# Designing a minibinder for a LuxR-family regulator

Our target is a LuxR-family regulatory protein from Geodermatophilaceae.

Target sequence: MPSPPSTTPTAGVRPRSSLTGRDLEALRHLAAGRSTAAIAAAMSVSTNTVRTRIHRLQSKLDAPARDQVVPRARALGVL

Starting binder: MEEEEEISLDDDELELIESRLARLSVRDARRWFRRVLRRYAGRGADAADTVKYMYRNYLRRRRRAAAA

Backbone model:
């Protein structure tokens, strides 16, 4: 049996709504301080798609503003 | 959870909606938006909210372009 690989990410912590893998990817970029344009390039989507995804993150994490998305995600253990 | 609830739009769906909106006149986009909203009605509130958000942002972009 392989070592308890860090392959068991935070399985027990879930925000109010299901976050997709793409949502988590965008969250990581936001936590790294990347701009919307940089996130769009990294995820191979349009900047409008990134904005839409951030809007959904606000809703799913109950964050009142974009600036609160990362703090809220950290408080919930998603990051 | 079989509450047939929150099925979020994936990236392919988001890009398709953006691409389609970009090609439509404002009047045609309104008509198309209503069809898309109806199409996603069974996927839950998150999908519906997402489509509404994309449409509102589309309208804002069109108004800015028209004012320029």

Every structure and binding outcome here comes from a computer prediction, and none has been measured.

## Helix 3 and the loop before helix 1

Our first candidate carries R61L. Arg61, in the binder's helix 3, only grazes the target's Asn48. The model says the mutation weakens the interface, and it can no longer place the binder with confidence. So faint a contact hardly explains that, though leucine may be a poor fit for polar surroundings. The starting design remains our baseline, the best design so far.

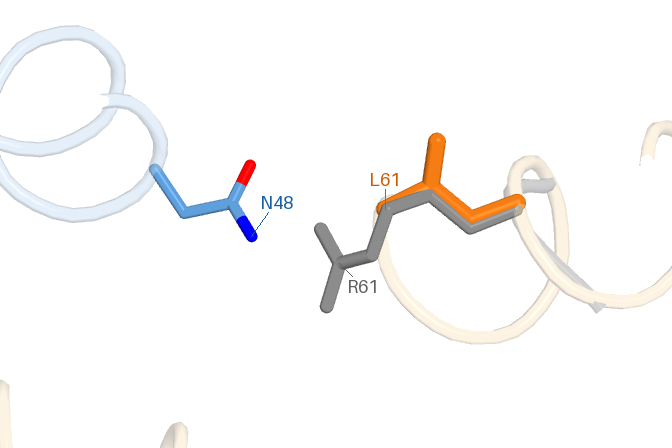
R61L overlaid on the baseline pose near target Asn48, with the old side chain gray, the new one orange and the target blue. The close-ups each come from a single predicted structure, whose polar contacts are dashed; the text follows the consensus of the predictions, so the two can differ.

Next come S8E, T50D and N57G. In the binder's loop, Ser8 hydrogen-bonds to target Arg56 and Lys60. In helix 3, Thr50 rests against that same arginine, while Asn57 has no lasting contact. Against the baseline, the prediction comes out better, so we carry all three mutations forward.

Glu8 now forms salt bridges with target Arg56 and Lys60 and a hydrogen bond to Ser17, despite lying near the target's acidic Asp23. Asp50 also pairs with Arg56, and binder Asp46 switches from Arg56 to target Arg16. Gly57 finds no steady partner. Matching a basic patch with acids probably helps, but we cannot credit any one mutation.

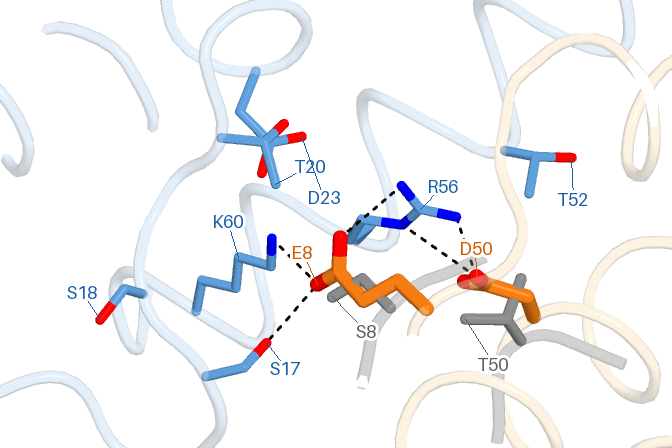
S8E and T50D among target residues including Ser17, Asp23, Arg56 and Lys60.

Now consider E8A, L14F and D46N. Binder Glu8 holds those new salt bridges, Leu14 in helix 1 lies against target Thr49 and Thr52, and binder Asp46 engages target Arg16 and Ser17. With these mutations, the predicted association seems to deteriorate sharply, and no reliable pose emerges. Removing negative charges could be responsible, as could forcing a rigid ring against the threonines.

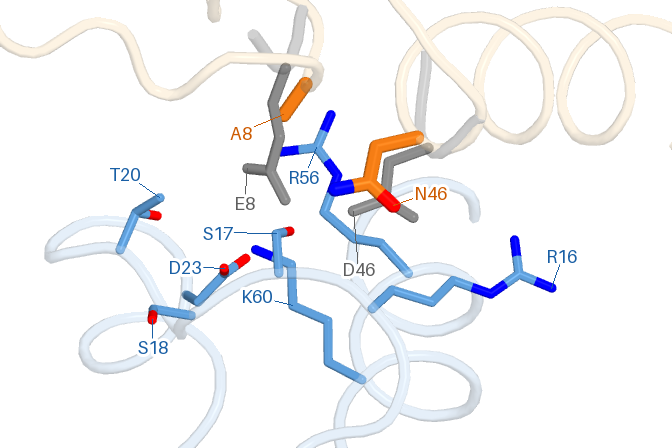
E8A and D46N on the baseline pose, near target Arg16, Ser17, Arg56 and Lys60.

We return to binder Arg61, still just brushing target Asn48, and try R61D. The model says this strengthens the interface, and Asp61 joins the baseline. It forms a salt bridge with target Arg51, while binder Met54 gains a backbone hydrogen bond with Asn48. Here a lone mutation earns the credit. Since leucine did worse at this position, the benefit probably comes from supplying an acid to Arg51, beyond simply removing a positive charge.

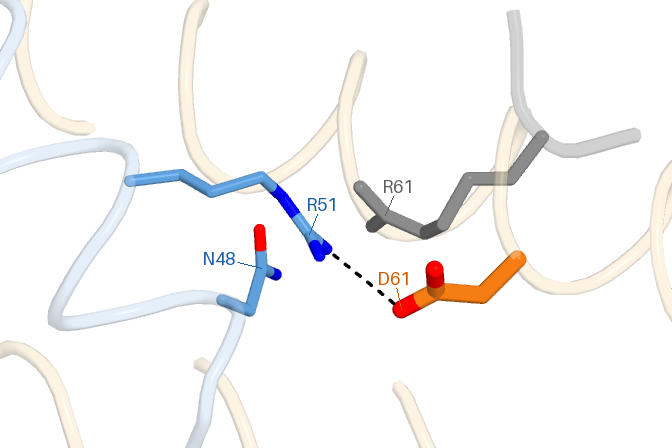
R61D beside target Asn48 and Arg51.

## The contact faces of helices 1 and 3

This candidate combines E8D, E15K, D50F and Y53W. Binder Glu8 and Asp50 both pair with target Arg56. Glu15, in helix 1, touches target Val45 and hydrogen-bonds to Ser46 and Thr49. Tyr53, in helix 3, lies against target Arg51, Thr52 and His55. The computed result is far worse than the baseline, with no trustworthy pose. Lysine cannot accept hydrogen bonds as glutamate does, and phenylalanine cannot form a salt bridge, so both are suspects, though neither is tested alone.

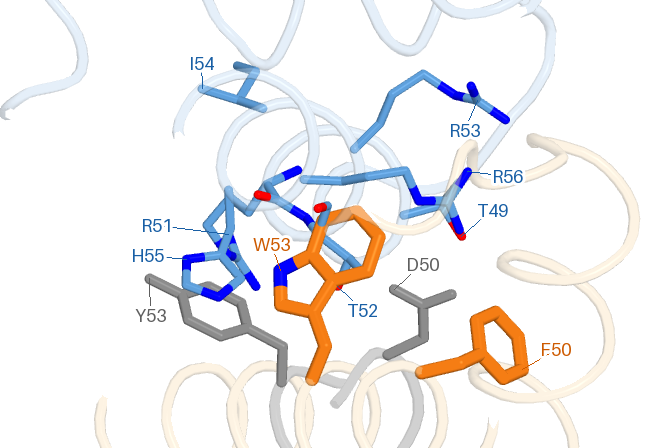
Y53W and D50F on the baseline pose, near target Arg51, Thr52, His55 and Arg56.

What about D11L, D49A, Y58K and R60Y? Asp11, in the binder's helix 1, forms salt bridges with target Arg22 and Arg53. Along helix 3, Asp49 hydrogen-bonds to target His55, Tyr58 skims target Asn48, and Arg60 sits near the like charge of target Arg51. With this set, the modelled association seems to deteriorate badly, leaving the binder's position uncertain. Losing Asp11 is a plausible cause, because leucine offers its arginine partners no countercharge.

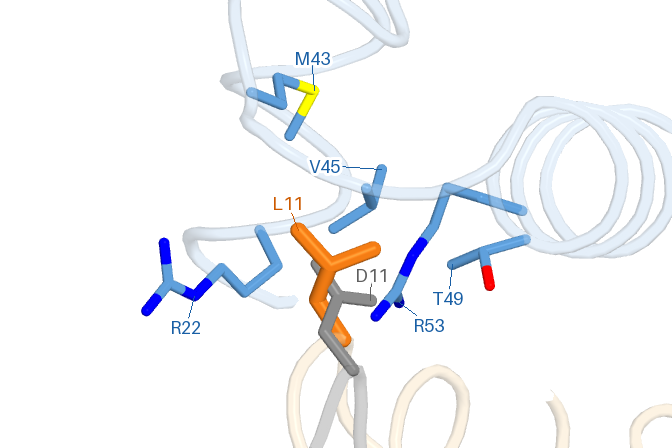
D11L with target Arg22, Val45, Thr49 and Arg53.

Now we try E8K, L9F and Y53L. Binder Glu8 pairs with target Arg56 and Lys60, its neighbor Leu9 makes a backbone hydrogen bond with Arg56, and binder Tyr53 covers target Arg51, Thr52 and His55. The model says the interface weakens greatly, and it settles on no convincing arrangement. Lysine would face positive charges, so repulsion is a likely contributor, perhaps compounded by losing the aromatic ring at position 53.

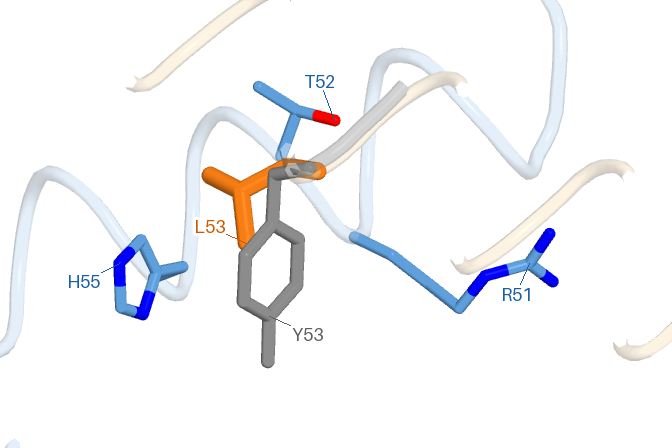
Y53L on the baseline pose, beside target Arg51, Thr52 and His55.

The next candidate is E18N alone. Glu18, in the binder's helix 1, leans on target Ser46 and hydrogen-bonds to Asn48. Relative to the baseline, predicted binding is worse. Yet Asn18 hydrogen-bonds to target Ser46, Asn48 and Thr49, so a richer network need not mean a better design. The cost may lie in the missing negative charge, or in binder Met54 losing touch with target Thr49.

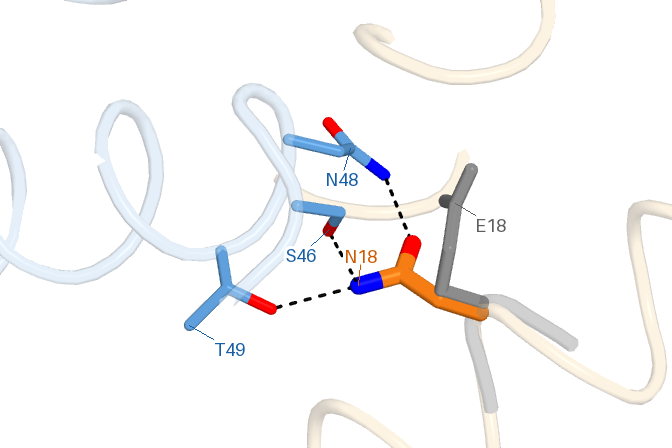
E18N with target Ser46, Asn48 and Thr49.

Take E8W, L9S and R60E together. Binder Glu8 and Leu9 tie the loop to target Arg56, and binder Arg60 lies near target Arg51. With these mutations, the predicted association seems to deteriorate. None of the new residues keeps a steady contact, and the binder shifts. Its Glu15 takes over target Arg22 from Asp11 and loses the hydrogen bond to the backbone of target Ser46. This suggests the loop helps keep helix 1 in register.

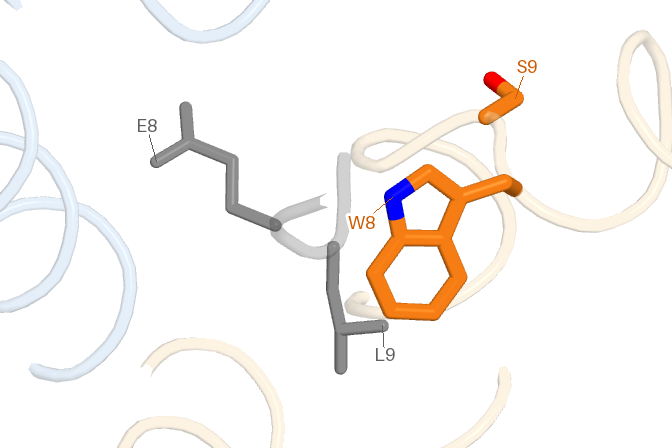
E8W and L9S, with the baseline binder laid onto the candidate's pose.

Then we have E15Y, E18L, Y58R and D61N. The binder's Glu15 and Glu18 bond to the target's polar stretch of Ser46, Asn48 and Thr49. Its Tyr58 lightly meets Asn48, and its Asp61 pairs with target Arg51. The model says the interface is much weaker, and offers no dependable pose. Exchanging three acids for neutral residues while adding an arginine probably suits this basic, polar surface poorly.

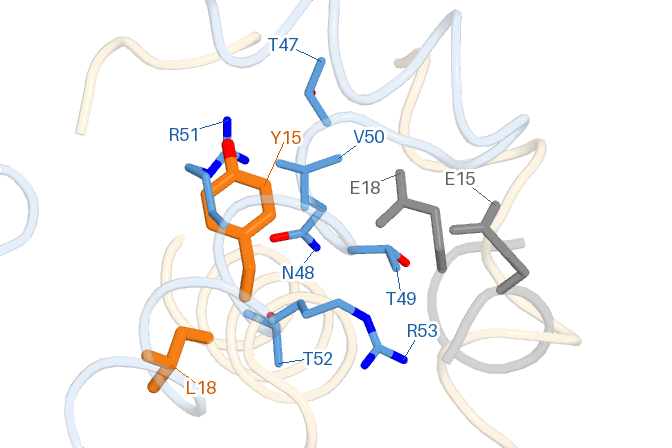
E15Y and E18L on the baseline pose, near target Asn48, Thr49 and Thr52.

## Around the target's Thr52 and His55

Our next mutations are L14M, K52Y, Y53W and R60D. Binder Leu14 sits on target Thr49 and Thr52, and binder Tyr53 on target Arg51, Thr52 and His55. Also in helix 3, Lys52 has no regular partner, and Arg60 remains close to target Arg51. Compared with the baseline, the prediction is far better, and all four are carried forward.

Met14 keeps the threonine contacts, and Trp53 lies against Thr52 and His55. Binder Met54 gains a backbone hydrogen bond with Thr52, while binder Asp49 loses its bond to His55. Neither Tyr52 nor Asp60 steadily touches the target. Flexible methionine and a broader ring may fit better, and shedding positive charges may ease repulsion, but we cannot separate these effects. We do learn that Trp53, earlier part of a losing combination, can be accommodated.

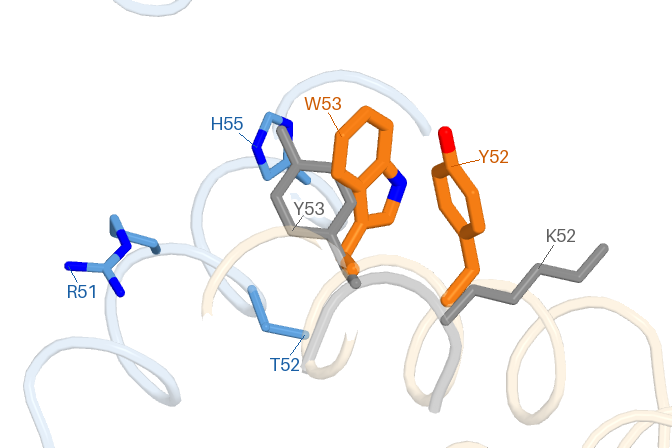
Y53W and K52Y with target Arg51, Thr52 and His55.

From there we try M14H, W53L, M54T and D61N. Binder Met14, Trp53 and Met54 gather around target Thr52, with Met54 also reaching target Asn48, while binder Asp61 pairs with target Arg51. With these changes, the computed association seems to deteriorate severely, and the pose moves. His14 hydrogen-bonds to target Thr49 and Leu53 retains the tryptophan's partners, but Thr54 scarcely reaches the target and Asn61 loses the salt bridge. Thinner packing and the missing charge pair are likely causes.

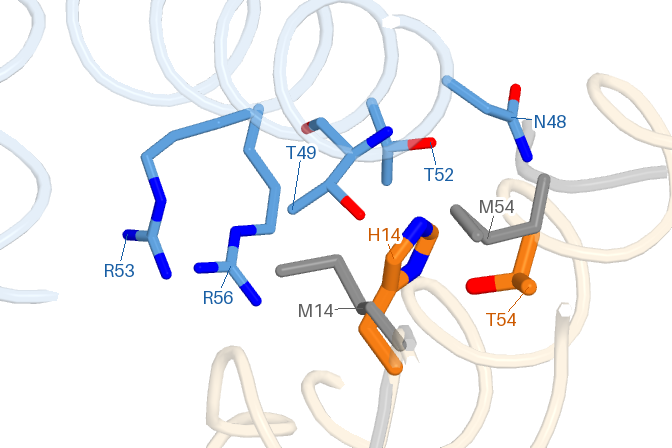
M14H and M54T near target Asn48, Thr49 and Thr52.

Now take just D49E. In this baseline, the binder's Asp49 has no persistent contact. The model says the mutation leaves the interface about as strong as before, so we keep the baseline. The longer Glu49 does form a salt bridge with target Arg16. That arginine lies in a loop, where a mobile, water-exposed pairing might add little.

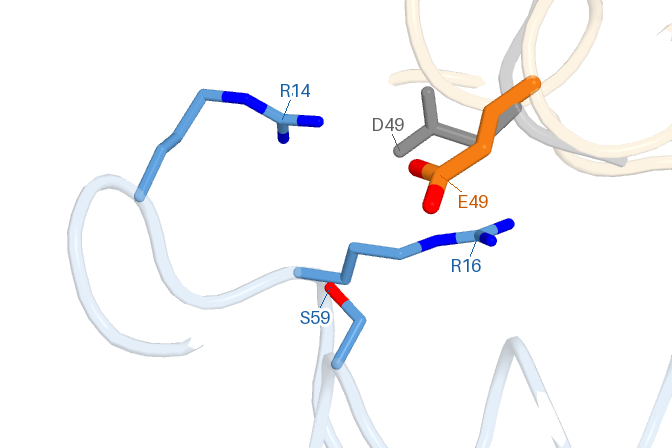
D49E with target Arg14, Arg16 and Ser59.

## The target's Ser46 and Asn48, and across to Arg56

This candidate brings L9E, E18K, G57N and D61R. Binder Leu9 has its backbone bond with target Arg56, and binder Glu18 contacts target Ser46 and Asn48. In helix 3, Gly57 grazes target Asn48 and Arg51, and Asp61 pairs with Arg51. The predicted outcome is far worse than the baseline, without a credible pose. Turning two acids into bases probably sets the binder against the target's charge, and D61R undoes a gain we saw in isolation.

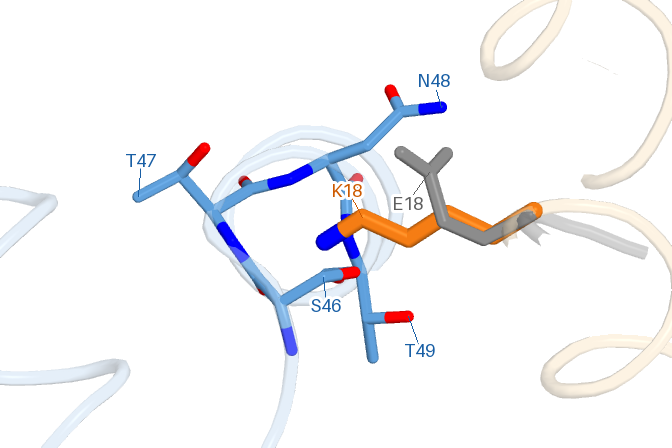
E18K on the baseline pose, near target Ser46, Asn48 and Thr49.

Next are F33Y, D49E and M54L. The binder's Phe33, in helix 2, and Asp49 make no steady contact. Its Met54 nestles against target Asn48 and Thr52, with backbone hydrogen bonds to both. With this trio, the predicted association seems to deteriorate. The pose shifts, although Leu54 keeps the same partners. Tyr33 stays out of steady contact, and Glu49 just reaches target Ser59. These contacts do not explain the decline.

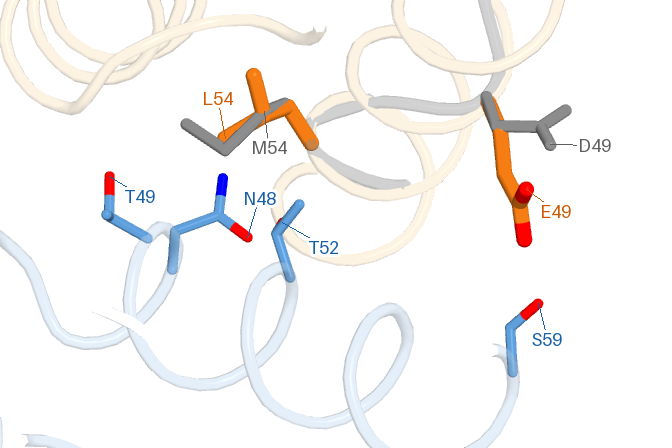
M54L and D49E near target Asn48, Thr52 and Ser59, with the baseline binder laid onto the candidate's pose.

What does M54L do by itself, replacing the methionine that rests on target Asn48 and Thr52? The model says it weakens the interface. Leu54 still touches both, but the backbone bond with Thr52 disappears, and binder Glu18 stops leaning on target Ser46. Both leucine and threonine are branched and shorter than methionine, so this site may prefer a long, flexible chain. This mutation could also account for the previous result.

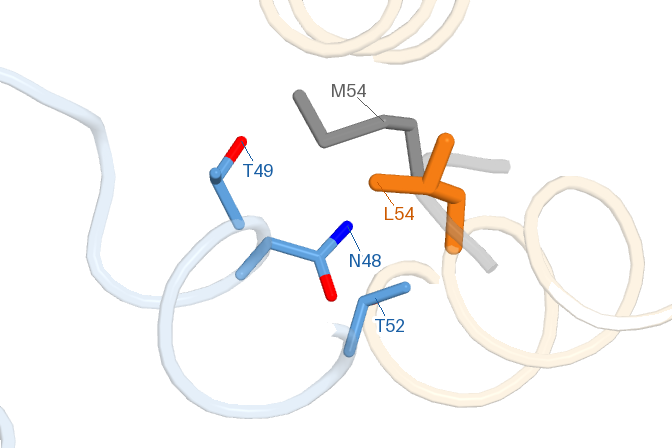
M54L beside target Asn48, Thr49 and Thr52.

We turn to E15D. Binder Glu15 lies against target Val45 and Ser46, and hydrogen-bonds to Thr49 and to both the side chain and backbone of Ser46. Set against the baseline, the prediction is worse. Asp15 preserves the charge and those hydrogen bonds but loses the close packing on Ser46, while binder Met14 picks up target Arg53. Glutamate's extra carbon may let the same bonds form with better geometry.

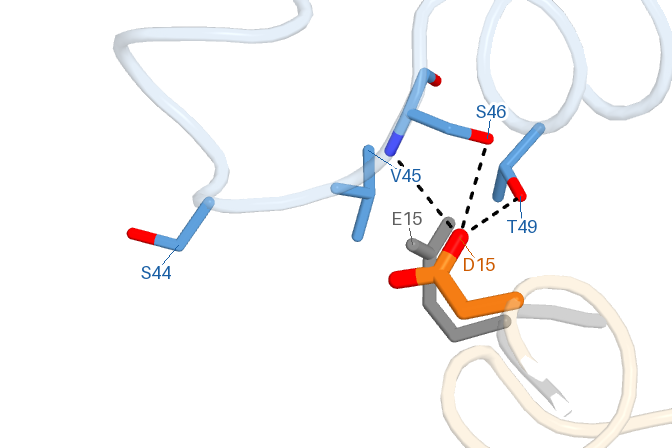
E15D with target Val45, Ser46 and Thr49.

In the binder's loop, we try E6L, E8K and L9I. Glu6 has no stable partner, Glu8 pairs with target Arg56 and Lys60, and Leu9 makes its backbone bond with Arg56. With these mutations, the modelled association seems to deteriorate drastically, and the binder cannot be placed reliably. Charge reversal at position 8 is again the natural suspect, although it is never tested alone.

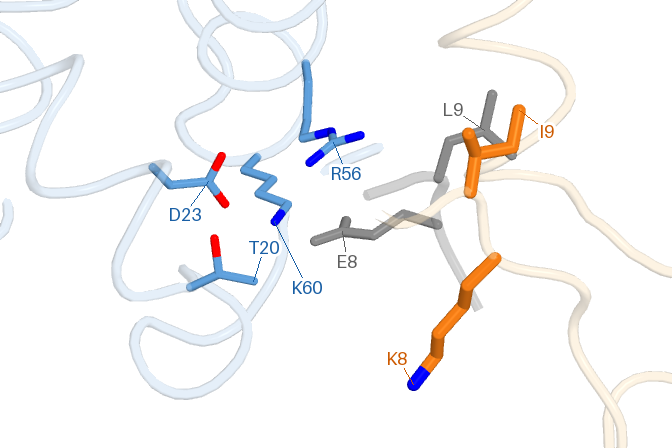
E8K and L9I on the baseline pose, near target Asp23, Arg56 and Lys60.

## The whole interface

The best design overall is the baseline reached with L14M, K52Y, Y53W and R60D, which also inherits S8E, T50D, N57G and R61D. It is predicted to bind far better than the starting design, and its interface is modelled with confidence.

Final binder: MEEEEEIELDDDEMELIESRLARLSVRDARRWFRRVLRRYAGRGADAADDVYWMYRGYLDDRRRAAAA

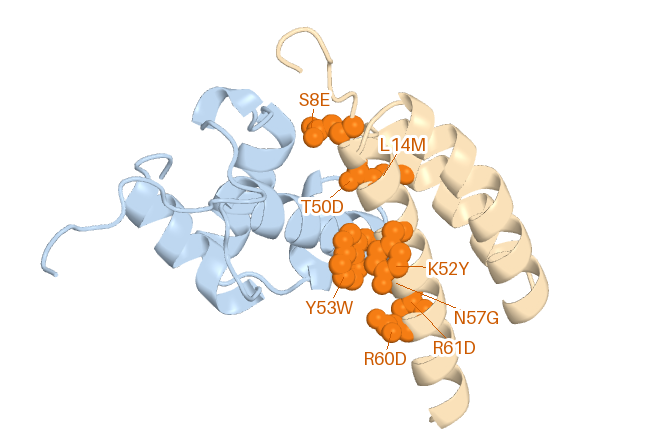
The final complex, with the target pale blue, the binder pale orange and the side chains that differ from the start as orange spheres.

So what does this target want? The predictions favor acids facing its basic residues: binder Glu8 for target Arg56 and Lys60, Asp11 for Arg22 and Arg53, Asp50 for Arg56, Asp61 for Arg51 and, in the final complex, Asp46 for Arg14. Of these, only Asp61 shows its benefit in isolation.

They also favor glutamates at binder positions 15 and 18, with the reach to hydrogen-bond along target Ser46, Asn48 and Thr49. Around target Thr52, they favor sizeable, mostly nonpolar side chains: binder Met14, Trp53 and Met54, with the most direct evidence for Met54.

Finally, the predictions argue against positive charges at binder positions 8, 15, 18 and 61, and against stripping acids from the interface, though most of that evidence comes from combined mutations. Even conservative swaps deserve caution: keep the full length of glutamate at position 15 and the unbranched methionine at position 54.